Minibinder variants against the transcriptional repressor NrdR

The target is NrdR from Leifsonia xyli subsp. xyli, a member of a bacterial family that represses ribonucleotide reductase genes. The site is largely helical, with hydrophobic side chains lying among charged ones.

Target sequence: MFCPFCRHPDSRVIDSRTSDDGLSIRRRRQCPECGRRFSTTETASLSVIKRSGVVEPFSREKIVLGVRKACQGRPVTDSDLAVLAQKVEETIRSTGASQIEANDIGLAILPELRELDEVAYLRFASVYQAFDSLEDFESAIQQLRVEHRGEPADVQV

Starting binder, 67 residues: SLAELKAPAAARKPNTKKDLAIGMEKQADDFVSEDDDDYPSYGKGAVARVKLFKKFVREFYKKMMAQ

This is the structural model for those sequences.
């Protein structure tokens, strides 16, 4: 890795720390040429193939941004979104793939969003899975509501 | 308010269904982007599908209240 200060092609790792989620390693590096220190973060390679055909590194933050829009006006915190994005990343990386289509990220979001907020899930699913009829919408609601009809604390159907 | 604290569970069902439909409709005005920057990327026609979703919410609510 080039030194960001003098562009020497090498650096020594002087400290390594695994992240709390176990998915990345933060390293403190020192350049042998200029002696300056800098930090790097290393993760297993994962790229996303966007619908446009552009390939980019996987970004957990883009999951948060996309899901936050569906959660507008819902009692969902930024902490909730961060946990969801971490679970989605873990699911994707557990497949061992080095590349994933953006569409497959959406498939991984659906079950996590359903557990987090059912209204946000319906908004997301209606657009993402292209509901074309009232019957598609009713089927999605029926799948959600069967388990909640006997629960007096939230919604009684 | 005090009325909400004392409301029985059965009385909340019609209000909850109505509140759910209103929440889905009002809060879904522009929750998608045609921009390819976020995950997932929704693509062309996403705004039209939001409008269709709002229609389904209204029709579903009417169907439930007619029963």
């Amino acid at each position: 890795m080039f030194c960001p200060f003098c562009r020497h092609p090498d650096s020594r790792v002087i400290d390594s720390r695994t992240s709390d989620d176990g998915l990345s390693i933060r390293r403190r590096r020192q350049c042998p040429e200029c002696g300056r220190r800098f930090s790097t973060t290393e993760t297993a390679s994962l790229s996303v193939i966007k619908r446009s055909g552009v390939v980019e590194p996987f970004s957990r933050e883009k999951i948060v941004l996309g899901v936050r829009k569906a959660c507008q006006g819902r009692p969902v915190t930024d902490s909730d979104l961060a946990v969801l994005a971490q679970k989605v990343e873990e699911t994707i990386r557990s497949t061992g793939a080095s590349q994933i289509e953006a569409n497959d990220i959406g498939l991984a979001i659906l079950p996590e969003l359903r557990e987090l907020d059912e209204v946000a899930y319906l908004r997301f699913a209606s657009v993402y899975q292209a509901f074309d009829s009232l019957e598609d919408f009713e089927s999605a609601i029926q799948q959600l509501r069967v388990e909640h009809r006997g629960e007096p604390a939230d919604v009684q159907v | 308010s005090l009325a909400e604290l004392k409301a029985p569970a059965a009385a909340r069902k019609p209000n909850t269904k109505k509140d759910l439909a209103i929440g889905m409709e009002k809060q879904a005005d522009d929750f998608v982007s045609e921009d390819d920057d976020d995950y997932p990327s929704y693509g062309k026609g996403a705004v039209a599908r939001v409008k269709l979703f709002k229609k389904f919410v209204r029709e579903f609510y009417k169907k439930m209240m007619a029963q």

All structures and binding effects here are computed with a model, not measured. Each mutant is compared with the parent, the best design up to that point.

At the start, binder helices 2 and 3 rest against target V119, L122, R123 and F137, while the loop between them reaches target K50, K62 and K69.

What happens when the binder takes R12K, M24L and Y39P?

Prediction: Computed binding goes down, and the parent stays. Binder Y39 sits among target V48, F58, I63 and I105, hydrogen bonding to E56 and the K62 backbone. Proline has neither its phenol group nor a backbone NH, a plausible cost. However, the mutant cannot be placed reliably, and the changes at 12 and 24 may contribute.

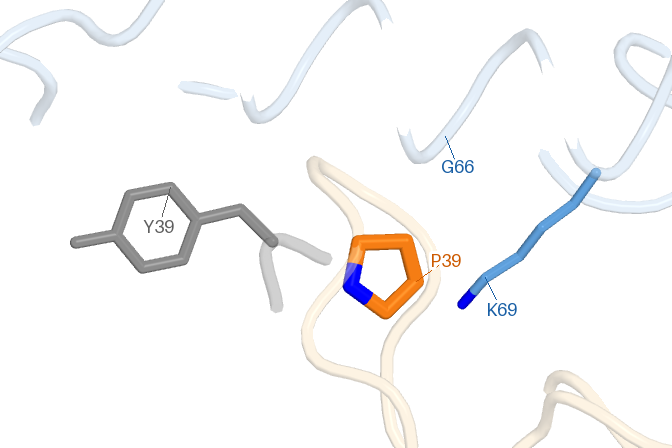
Y39P near target G66 and K69, with the old binder overlaid on the new pose, the old side chain gray, the new one orange and target residues blue. The close-ups each come from a single predicted structure, whose polar contacts are dashed; the text goes by what most predictions agree on, which may be fewer bonds.

How does the binder respond to Q27T, D37E and Y39T?

Prediction: This mutant scores below the parent and is dropped. In the parent, binder Q27 meets target G73 and R123, and binder D37 forms a salt bridge with target K62. The new contacts are uncertain. Glutamate preserves the charge at 37, whereas threonine may be too small to fill the space Y39 occupies.

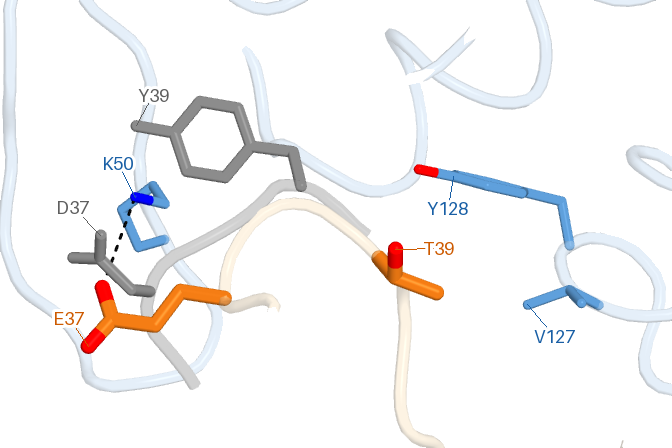
Y39T and D37E with target K50, V127 and Y128, the old binder overlaid on the new pose.

What do A9S, Y42L and R49H do?

Prediction: They are predicted to impair binding and are not kept. Binder A9 has no lasting contact, but loop residue Y42 lies against target V127 and Y128, and R49 in helix 3 pairs with target D132. Histidine, shorter and mostly neutral, would probably lose that salt bridge, though no dependable structure confirms it.

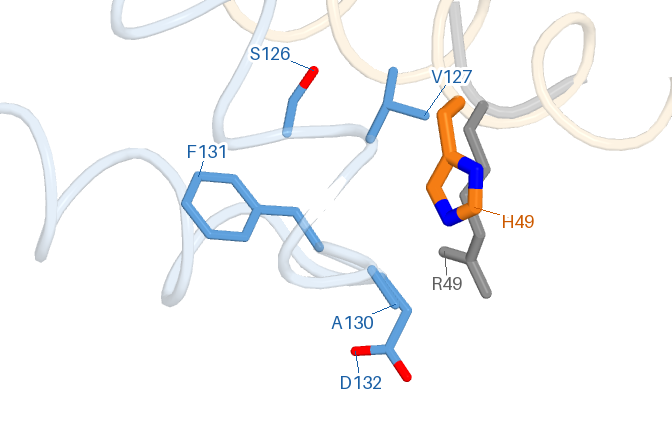
R49H beside target S126, V127, A130, F131 and D132.

What about L20Y, F31E and D38I?

Prediction: Computed binding falls, leaving the starting design as parent. Binder L20 touches target V119, F31 nestles among target K69, A70, R123 and V127, and D38 pairs with target K69. The mutant's placement is unresolved. Crowding at 20, a charge replacing the ring at 31, or the missing charge at 38 could each be responsible.

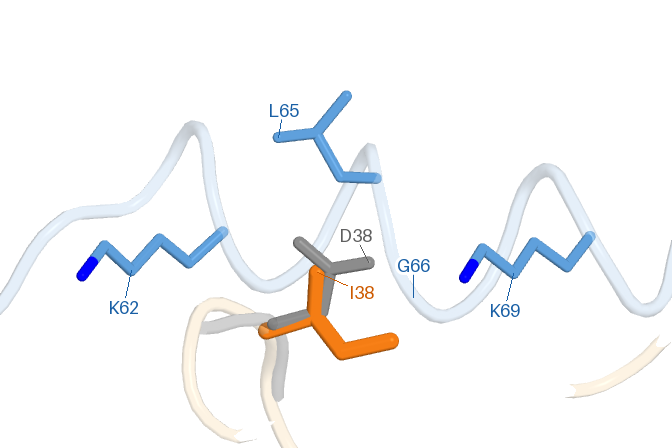
D38I with target K62, L65, G66 and K69.

How do M24L, D30E and S41G fare together?

Prediction: The mutant scores far above the parent and replaces it. In helix 2, L24 keeps methionine's contacts with target V119 and L122 but not F137, and E30 grazes target Q72. Binder G41 retains a backbone hydrogen bond to target R51 while losing serine's side-chain bond. Further away, binder R12 gains contacts with target P75 and a salt bridge to D80. The binder may be seating itself better, but no single change can take the credit, and M24L also appears in a lower-scoring mutant.

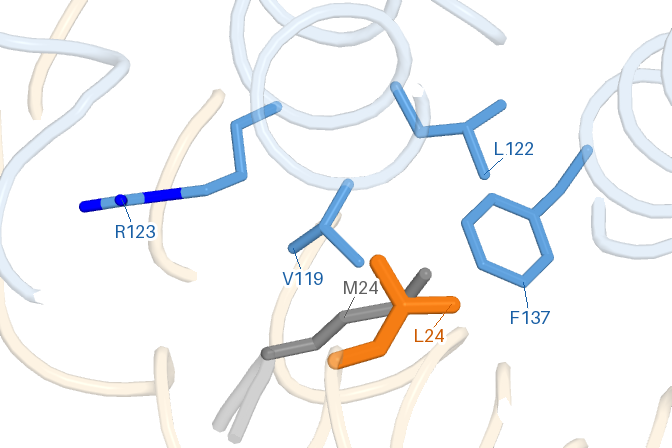
M24L among target V119, L122, R123 and F137.

What follows from adding Q27T, Y39M and Y42F?

Prediction: Computed binding is about level, so the parent stays. Binder T27 hydrogen bonds to target R123, and F42 adds target G66 and K69 to tyrosine's contacts with F124 and V127. Binder M39 exchanges the extensive Y39 network for target L65 and K69. The binder also moves, and its R12 loses target P75, so gains and losses may cancel.

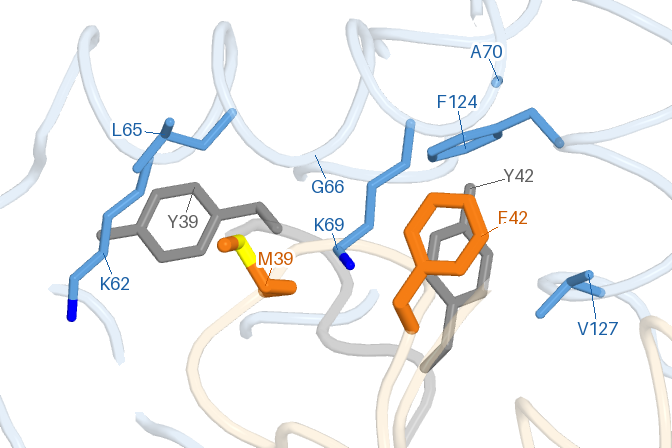
Y39M and Y42F with target L65, G66, K69, F124 and V127, the old binder overlaid on the new pose.

What is the effect of P8Y, F53S and F60R?

Prediction: These changes are predicted to weaken binding greatly and are discarded. Binder P8 only brushes target P75, but in helix 3, F53 covers target L122, R123, S126 and F137, and F60 covers F137 and I141. Putting a small polar residue and a charged one against this largely hydrophobic patch is the likeliest cause, although the mutant yields no trustworthy arrangement.

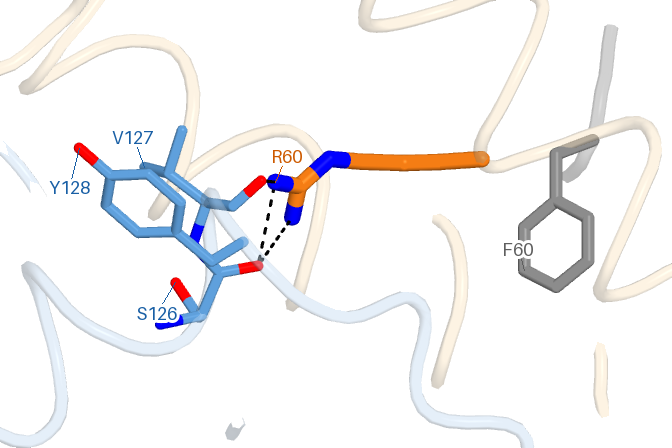
F60R with target S126, V127 and Y128, the old binder overlaid on the new pose.

What does Q27T do alone?

Prediction: Computed binding goes up sharply, making this the new parent. Glutamine lies against target G73, R74, V119 and R123, whereas the shorter threonine concentrates on R123 and hydrogen bonds to it. The backbone of binder G23 also gains a bond to R123, suggesting that a compact polar residue lets helix 2 fit closely around this arginine. The earlier mutants containing Q27T show how companion changes can mask a benefit.

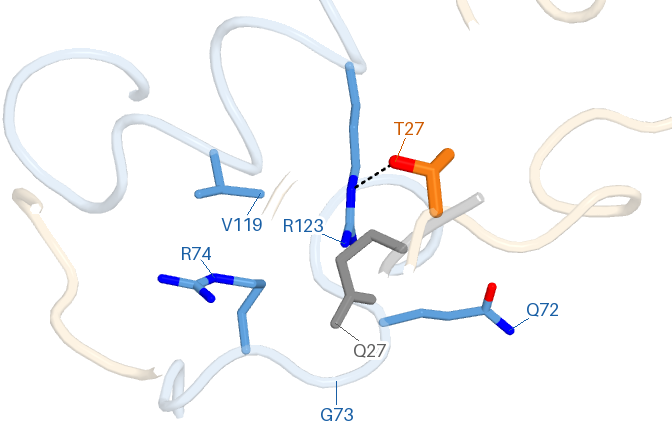
Q27T beside target Q72, G73, R74, V119 and R123.

How does this parent take V32E, Y39M and Y42F?

Prediction: The combination is predicted to impair binding and is set aside. Binder V32 skims target V127, while E32 makes a backbone hydrogen bond to target Q72. Binder M39 leaves tyrosine's place by target V48, E56 and I105 for L65 and K69, and F42 adds target A70, F124 and V127. The binder shifts, and its A11 and R12 lose their bonds to target R74 and P75, which may outweigh the gains.

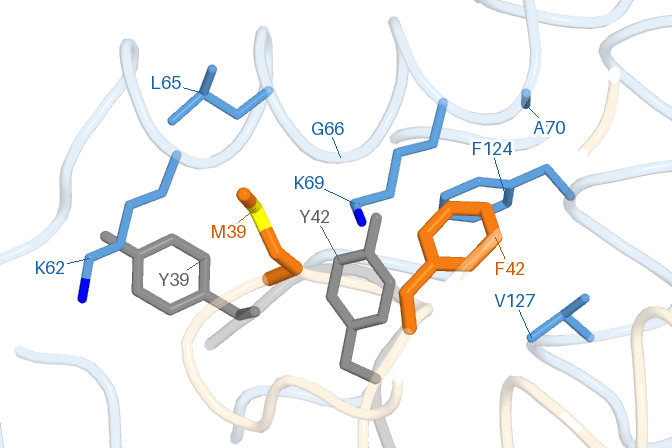
Y39M and Y42F near target L65, K69, A70, F124 and V127.

And if Y39M and Y42F come with P8I?

Prediction: This set is predicted to improve binding, and all three changes are carried forward. Binder I8 reaches target P75, where proline had no lasting contact. M39 gives up tyrosine's contacts to rest on target G66, and the ring at 42 moves from target G66 and K69 to the hydrophobic F124 and V127, a natural setting for phenylalanine. The same loop pair has appeared in level and lower-scoring mutants, so its value seems to depend on context. I8 may help by steadying helix 1, but it is not tested alone.

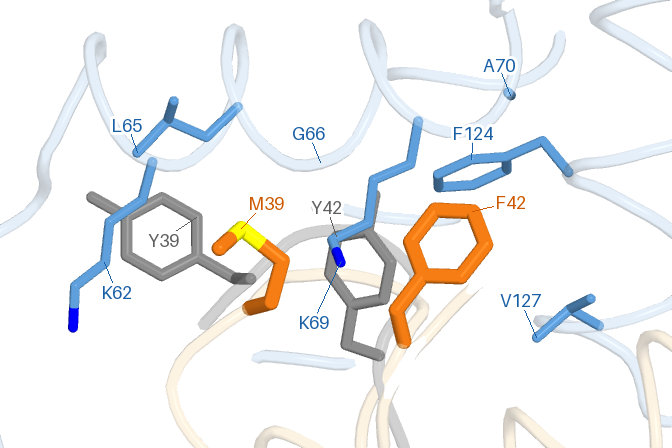
Y39M and Y42F with target K62, G66, K69, F124 and V127.

What comes of D38Q?

Prediction: The mutant scores about the same as the parent, which is retained. Binder D38 forms a salt bridge with target K50 but also sits near the negatively charged E56. Neutral glutamine only grazes target K62. Removing an attraction and a repulsion together may leave little net effect.

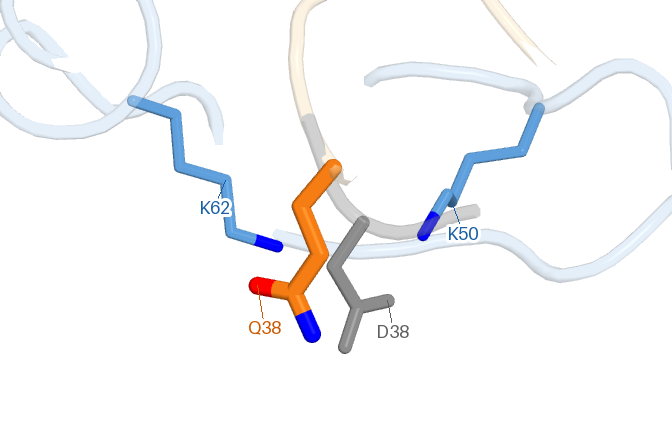
D38Q with target K50 and K62.

How does G41M compare?

Prediction: Computed binding is essentially unchanged, and glycine stays. Binder G41 makes only faint contact with target V127 and Y128, while methionine settles against target I63, G66, I109 and F124. Binder E34 gains a salt bridge to target K69, and M39 loses target G66. The contacts do not explain why the extra packing brings no advantage.

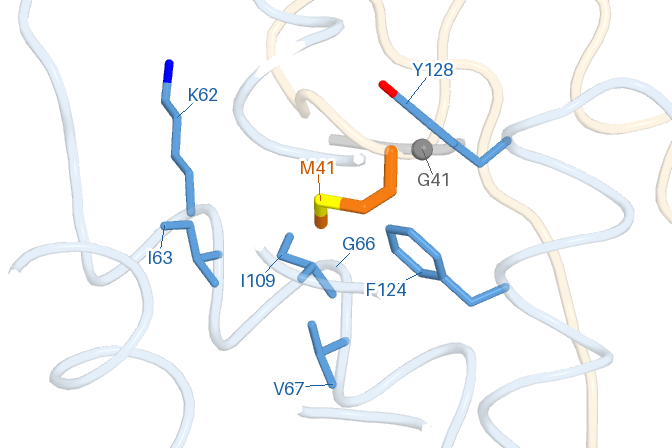
G41M among target I63, G66, I109, F124 and Y128.

What happens with R12L, T27W and A46W?

Prediction: The mutant scores far below the parent and is dropped. Binder R12 pairs with target D80 and hydrogen bonds to the P75 backbone, neither of which a leucine side chain can do. Tryptophan removes the T27 hydroxyl beside target R123, and at 46 it adds bulk where alanine just reaches target V127. Lost polar bonds and crowding are both plausible, but the new geometry is too uncertain to separate them.

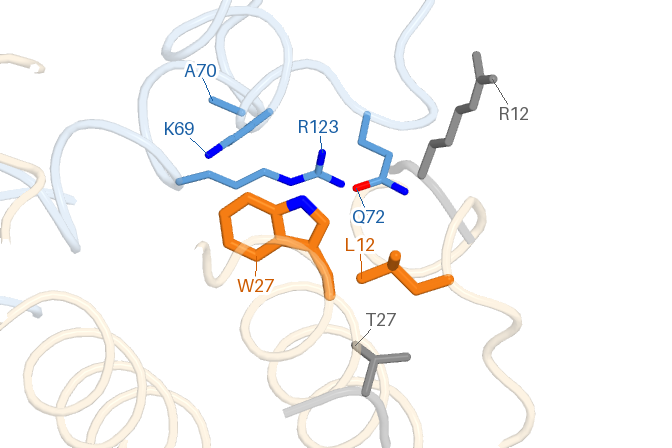
R12L and T27W with target K69, A70, Q72 and R123, the old binder overlaid on the new pose.

What does T16Q do?

Prediction: It is predicted to weaken binding severely, so threonine stays. Binder T16 has only marginal contact with target R145, and the mutant cannot be positioned with confidence, so contacts do not account for the result. T16 immediately precedes helix 2 and might cap it, a role that suits threonine better than glutamine.

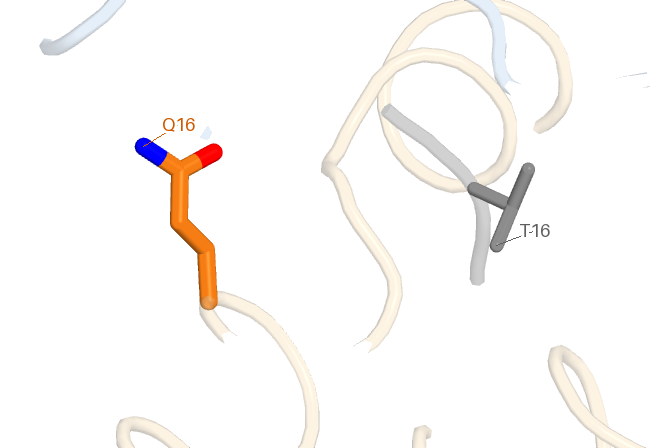
T16Q, with the old binder overlaid on the new pose and no target residue near enough to draw.

The best design overall carries P8I, M24L, Q27T, D30E, Y39M, S41G and Y42F. It scores far above the start, and its interface is predicted with confidence.

Final sequence: SLAELKAIAAARKPNTKKDLAIGLEKTADEFVSEDDDDMPGFGKGAVARVKLFKKFVREFYKKMMAQ

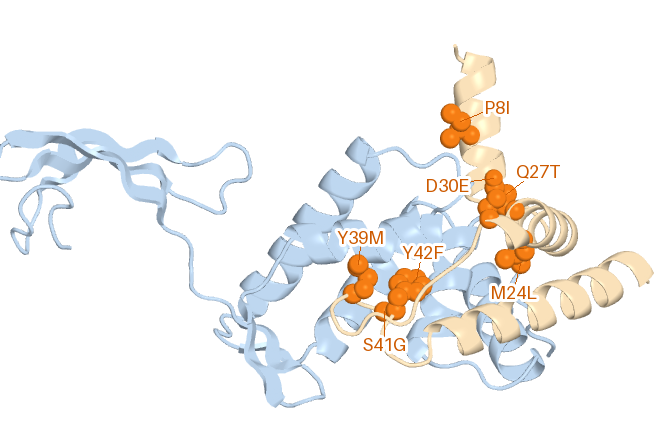
The whole final complex, with the target pale blue, the binder pale orange and side chains that differ from the start as orange spheres.

For this target, the predictions favor hydrophobic binder residues over the patch around target L122, F137 and I141: leucines at 20 and 24, and phenylalanines at 53, 56 and 60. Binder F31 and F42 extend that cover to target V127. The clearest single preference is for a small hydrogen-bonding threonine at binder position 27, facing target R123. Around this core, the favored design sets I8 against target P75 and matches charges, with binder R12, K13 and K63 opposite target D80, E115 and E138, respectively.

The predictions tolerate glutamine at binder position 38 and methionine at 41, while methionine at 39 fares differently according to its company. They favor keeping T16 despite its slight contact. Judging from combined changes, they also argue against polar or charged replacements for the rings at 31, 53 and 60, against losing the arginines at 12 and 49, and against very bulky side chains at 27 and 46.